Reading a nanobody interface, variant by variant

The target, a (2Fe-2S) ferredoxin domain-containing protein from Alphaproteobacteria: MHKPIKSVPTPAVGLVAICGKCGKKLGGGFGPGGGTSLGKALAAALRLPKPKRARLRIVETKCLKLCPKGAVAVVGSANPGQILVVPAGTPVAAVIRRLELAHDIAAPLAQPG

The starting binder, a 120-residue nanobody: QVQLVESGGGLVQAGGSLRLSCAASGFTFPIDAMGWYRQAPGKQRELVAAILSEGIPYYADFVEGRFTISRGNAKNTVYLQMNSLSVEDTAVYYCATFTYDKNDNHKVYWGQGTQVTVSS

Co-folded model of the target and the binder:
Amino acid sequence: MHKPIKSVPTPAVGLVAICGKCGKKLGGGFGPGGGTSLGKALAAALRLPKPKRARLRIVETKCLKLCPKGAVAVVGSANPGQILVVPAGTPVAAVIRRLELAHDIAAPLAQPG
Amino acid sequence: QVQLVESGGGLVQAGGSLRLSCAASGFTFPIDAMGWYRQAPGKQRELVAAILSEGIPYYADFVEGRFTISRGNAKNTVYLQMNSLSVEDTAVYYCATFTYDKNDNHKVYWGQGTQVTVSS
Repeated sequence: MHKPIKSVPTPAVGLVAICGKCGKKLGGGFGPGGGTSLGKALAAALRLPKPKRARLRIVETKCLKLCPKGAVAVVGSANPGQILVVPAGTPVAAVIRRLELAHDIAAPLAQPG
Repeated sequence: QVQLVESGGGLVQAGGSLRLSCAASGFTFPIDAMGWYRQAPGKQRELVAAILSEGIPYYADFVEGRFTISRGNAKNTVYLQMNSLSVEDTAVYYCATFTYDKNDNHKVYWGQGTQVTVSS
């Protein structure tokens, strides 16, 4: 008898996938001083708690078939058909706008009580 | 004690403008975002606009450039300037705050709502 597929609820309502290969090639490039990865810079700017509790899930993935020099490929669940090429040094606020991440922070959890 | 104080709703003719205001107090943790939701009769509550503590806004597609969310000089105050109103904008508008508590649980606090009625 096979085990059933289980689900584990999480508070996440949005997802951002960041190319891990691009991030390694840059060795940072974001945040104050330019020394942090895009994923860490986004988490800090949005004041995300530990991943288990965050409204936004940030993950690293294999190459998104874009290998830009001096930039990171990123895609968000709000617009999965648009892969963004984010140059090193891009202000994190601009990335938040383009990915519409304020929506994910403000999204309702469940039906109104 | 958490309080959200809303004002600015009312009756307006189509094409007119209203400015909604909301002040939040009584929070022991930083407010990460504030925003406005609306609910028309028989419909689900929907996000109209939100603004992060850093000032980054989001607008629902139906806003179509007609509304502007902004932060006030007073801490934890948000405004919604609504222009070019149409009958479809008639709804109860709710101020909301979004925060993480000491256990990192996401919390949403709601105001009582203010009625916006647009007459043709």

The site on the target combines an arginine-rich stretch, Ala45 to Arg55, with helix and loop residues from Ala93 onward. The binder meets it with its binding loops (CDRs) and part of its framework. Numbering is sequential along each chain, not an antibody scheme.

All structures and binding outcomes here are predicted rather than measured. Each variant is built on, and compared with, the best design so far, called the template.

Would p.Asp32Ile hurt how this binder sticks to the target? No, it is predicted to help. In CDR1, Asp32 only grazes the target's Arg47, whereas Ile32 rests against both Arg47 and Ile105. A compact nonpolar side chain seems to suit this spot, even though the binder's Tyr100 loses a hydrogen bond to the backbone of target Arg55. This variant becomes the template.

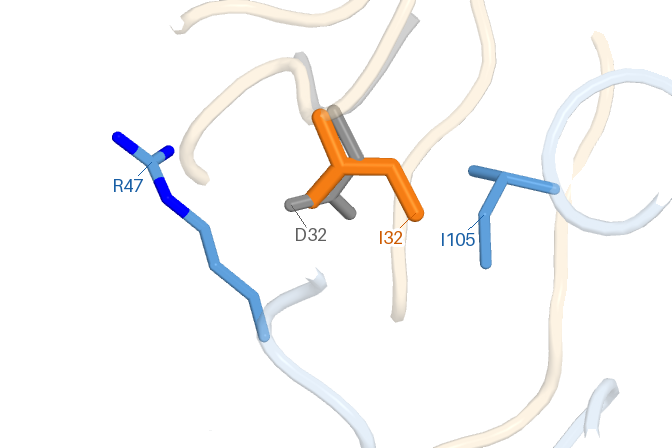
The p.Asp32Ile site, with the old side chain in gray, the new one in orange, and target Arg47 and Ile105 in blue. Here and below, any dashes link polar atoms that lie close in one sampled model; a bond that most other predictions lack is treated as absent in the text.

Should p.Tyr100Val be considered a downgrade from the template? Yes, a large predicted downgrade. Tyr100, in CDR3, lies against target Pro49, and with valine no reliable binding arrangement emerges. Aromatic rings stack well on proline, and valine may be too short to reach it.

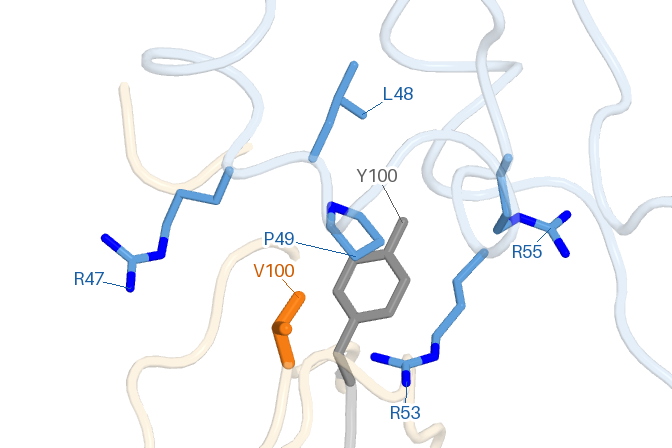
The p.Tyr100Val site, with target Pro49, Arg53 and Arg55.

Would you keep p.Tyr58Asn or drop it? Drop it; predicted binding suffers. Tyr58, in CDR2, spans target Glu100, Ala102 and His103, while asparagine reaches only His103. The binder's Phe98 picks up target Pro108, but that apparently cannot replace the ring's broad coverage.

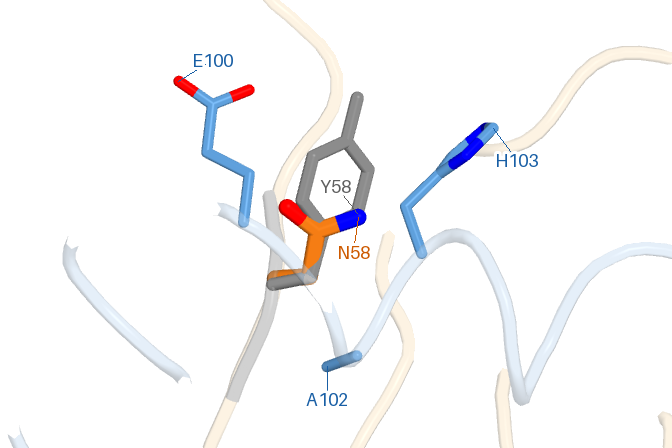
The p.Tyr58Asn site, with target Glu100, Ala102 and His103.

What is the net effect of p.Asp104Tyr? A large loss in predicted binding. Asp104, in CDR3, sits against target Pro49 and Arg53, and the tyrosine variant cannot be placed with confidence. A small acid probably suits this positively charged stretch better than a bulky neutral ring.

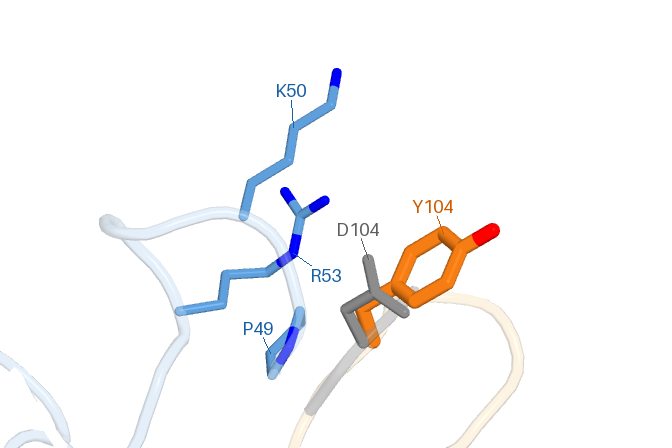
The p.Asp104Tyr site, with target Pro49, Lys50 and Arg53.

Is p.Ile32Trp worse at binding than the template? Yes, it is predicted to be far worse. The binder shifts, and position 32 leaves target Arg47 and Ile105 for Arg55, Pro108 and Leu109. In the framework, Tyr37 moves its hydrogen bond from the target backbone at Ala106 to Leu109, and the binder's Ile56 loses target Ala93. Tryptophan seems too large for the original fit, and the new contacts do not compensate.

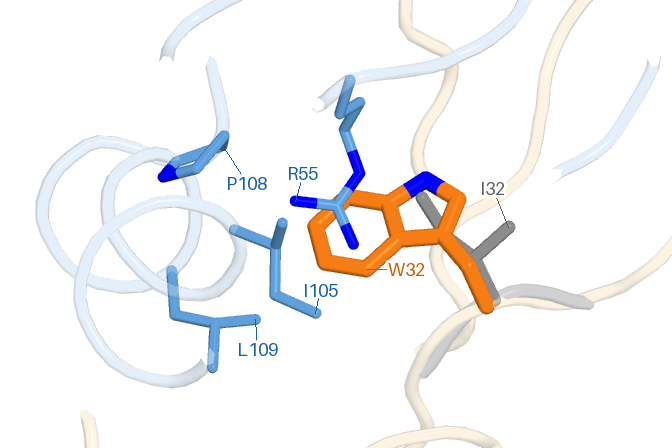
The p.Ile32Trp site, with the old binder laid onto the new pose beside target Arg55, Ile105, Pro108 and Leu109.

Would p.Glu54Gln weaken the binder's hold? Yes, it is predicted to hurt badly. Glu54, in CDR2, only brushes target Ala45 and Arg47, yet glutamine leaves no trustworthy model of the complex. Such light contacts do not explain the loss, though the negative charge near Arg47 may matter.

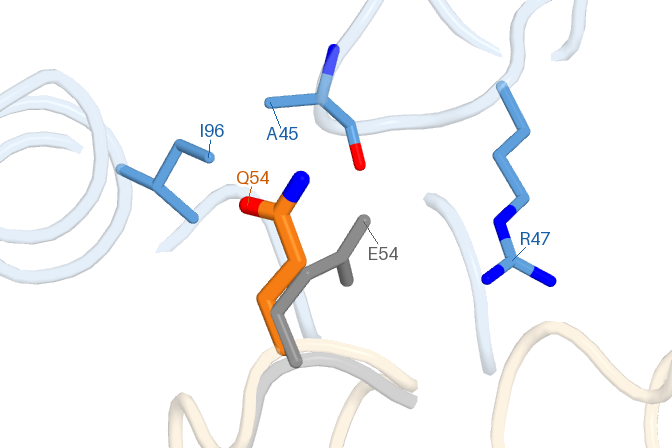
The p.Glu54Gln variant laid onto the earlier pose, with target Ala45, Arg47 and Ile96.

Does p.Ile56Thr count as a downgrade? Yes, a predicted downgrade. Ile56, in CDR2, covers Ala93, Ile96 and Arg97 on a target helix. Threonine gives up Ala93, and the binder's Val108 also loses target Pro108. This helix face likely prefers the larger, more hydrophobic side chain.

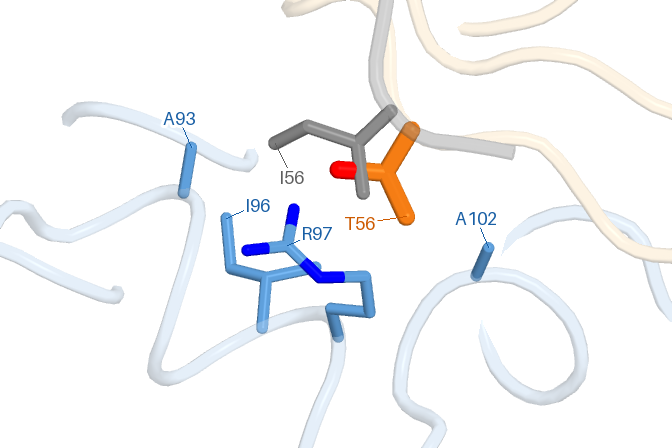
The p.Ile56Thr site, with target Ala93, Ile96 and Arg97.

Is p.Ala50Leu one to keep or to drop? Drop it; binding is expected to suffer. Ala50, in CDR2, hardly reaches target Ala106, while leucine presses on both Ala102 and Ala106. The binder's Glu54 gains target Ala45, but its Tyr37 loses target Pro108. The added bulk may disturb neighboring packing, so more contact at one position need not help.

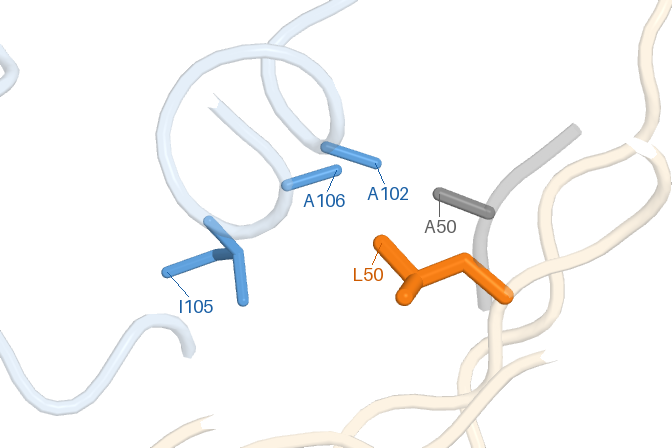
The p.Ala50Leu site, with target Ala102, Ile105 and Ala106.

What does p.Val108Tyr do to binding overall? It brings a predicted net loss. Either side chain at this CDR3 position meets target Pro108, but the surroundings rearrange. Despite new contacts elsewhere, the binder's Ile32 comes off target Ile105, and its His106 switches a hydrogen bond from the target backbone at Ile105 to Arg53. Making room for the ring plausibly costs the grip on Ile105.

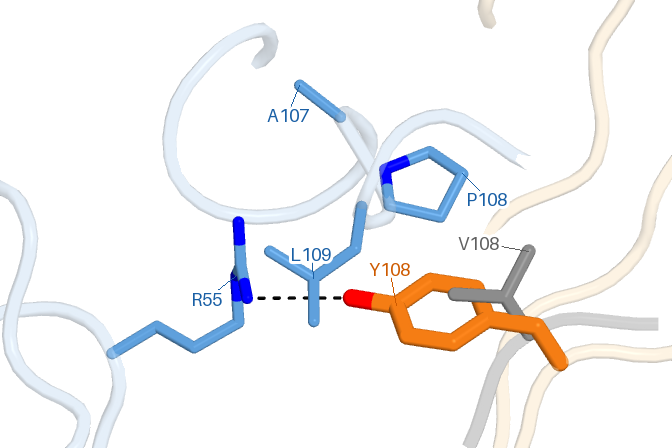
The p.Val108Tyr site, with target Arg55, Ala107, Pro108 and Leu109.

Does p.Leu52Ser bind less well than the template? Yes, far less well, by prediction. Leu52, in CDR2, nestles against target Ala102 and Ile105, and with serine the binder finds no convincing placement. A small polar group probably leaves this hydrophobic patch uncovered.

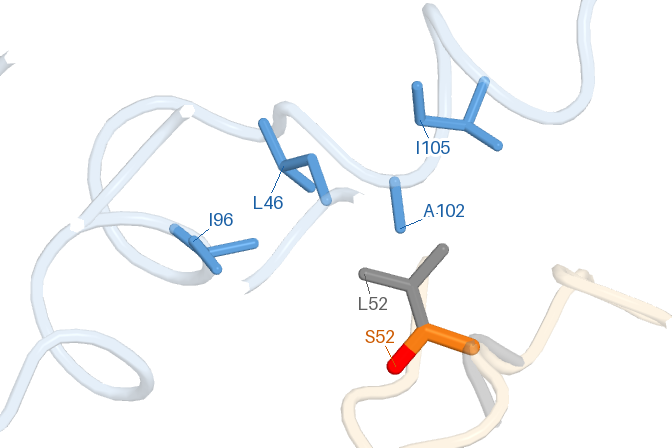
The p.Leu52Ser variant laid onto the earlier pose, with target Leu46, Ile96, Ala102 and Ile105.

Would p.Phe98Leu hurt binding? Yes, the predicted damage is large. Phe98, in CDR3, lies on target Ala106, and the leucine variant yields no dependable complex. Both residues are hydrophobic, which suggests that the ring's size or flat shape matters.

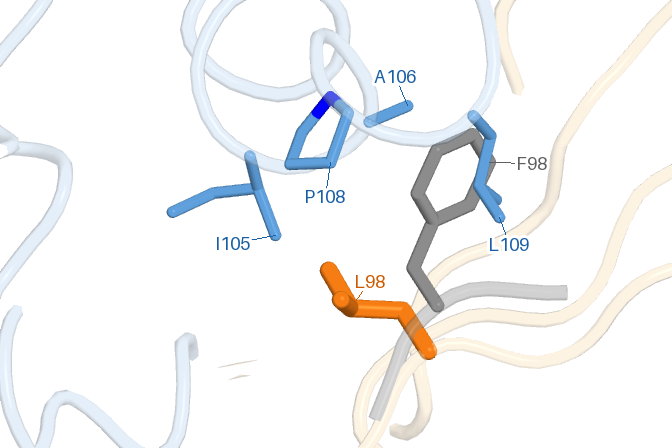
The p.Phe98Leu site, with target Ile105, Ala106 and Pro108.

Should we call p.His106Leu a step down? Yes, a step down in computed binding. His106, in CDR3, touches target Arg55 and hydrogen bonds to the backbone of target Ile105. Leucine keeps the Arg55 contact but cannot make that bond, a likely reason for the loss. Target Pro108 also trades the binder's Val108 for its Leu47.

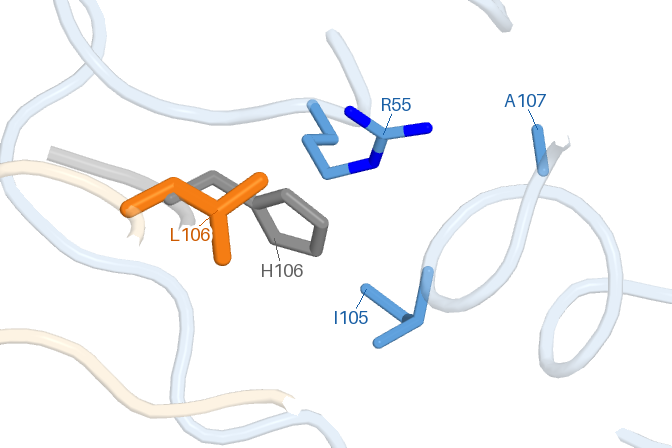
The p.His106Leu site, with target Arg55, Ile105 and Ala107.

Would you keep or discard p.Ile32Met? Discard it; predicted binding falls sharply. Ile32 sits against target Arg47 and Ile105, whereas the methionine variant has no reliable placement. Taken with aspartate and tryptophan, this suggests that the position needs a compact, branched shape as well as nonpolar character.

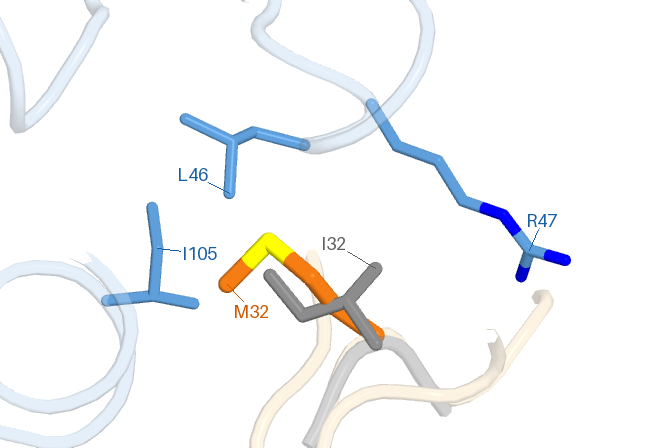
The p.Ile32Met site, with target Leu46, Arg47 and Ile105.

What is the net effect of p.Tyr100Trp? A large predicted loss. The template's tyrosine contacts target Pro49, while tryptophan leaves the binding arrangement uncertain. With valine also faring badly, tyrosine's particular size, or perhaps its hydroxyl, appears to count.

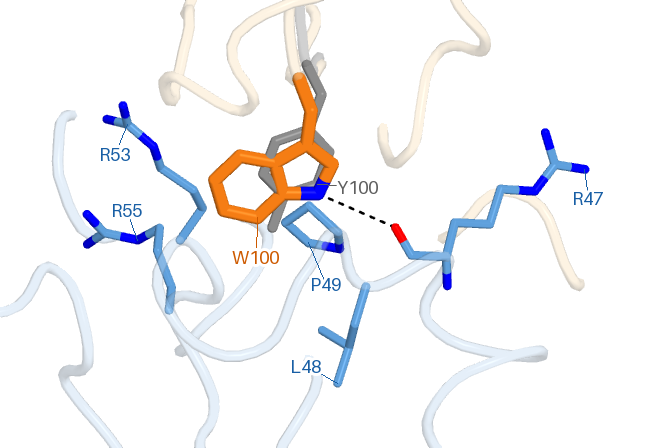
The p.Tyr100Trp site, with target Pro49, Arg53 and Arg55.

Is p.Lys107Leu worse at binding than the template? No, it is predicted to be better. Neither residue at this CDR3 position makes lasting contact with the target. Elsewhere, the binder's Glu54 gains a salt bridge to target Arg47, and its Phe98 reaches target Pro108. The benefit seems indirect, perhaps through loop shape or less positive charge facing a basic site. This variant becomes the template.

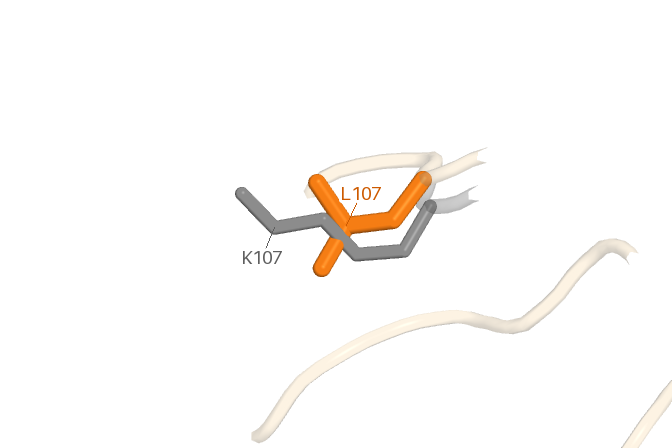
The p.Lys107Leu site, with no target residue close enough to draw.

Would p.Ser53Tyr hurt how the binder sticks? No, it is predicted to have no real effect. Ser53, in CDR2, hydrogen bonds to target Arg47, and tyrosine leans against that arginine instead. One interaction may roughly pay for the other, and the template keeps serine.

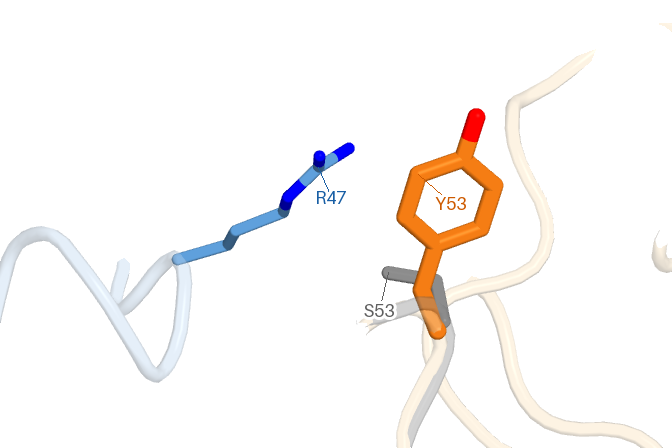
The p.Ser53Tyr site, with target Arg47.

The best design overall is p.Asp32Ile/Lys107Leu. It is predicted to bind far better than the start, with moderate confidence in the modelled interface.

Its sequence: QVQLVESGGGLVQAGGSLRLSCAASGFTFPIIAMGWYRQAPGKQRELVAAILSEGIPYYADFVEGRFTISRGNAKNTVYLQMNSLSVEDTAVYYCATFTYDKNDNHLVYWGQGTQVTVSS

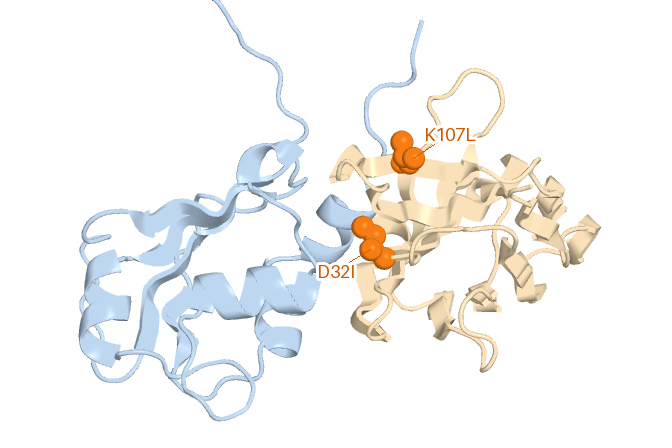
The final complex, with the target in pale blue, the binder in pale orange, and the p.Asp32Ile/Lys107Leu side chains as orange spheres.

The predictions favor a binder that covers the target from Ala93 to Pro108 with closely fitted side chains. That means branched hydrophobic residues at binder positions 32, 52 and 56, the aromatic rings of Tyr58 and Phe98, and hydrogen bonds from Tyr37 and His106 to the target backbone.

Along the arginine-rich stretch, they favor the binder's acidic Glu54 and Asp104, near target Arg47 and Arg53 respectively, and its Tyr100 on target Pro49. Binder position 53 accepts serine or tyrosine, and position 107 does better with leucine than lysine despite lacking a direct partner.

The predictions argue against removing those acids, shrinking the packing side chains, replacing the binder's His106 with a nonpolar residue, or adding bulk at binder positions 50, 100 and 108. At position 32, they disfavor anything tried that is longer or larger than isoleucine. Shape appears to matter to this target as much as hydrophobicity.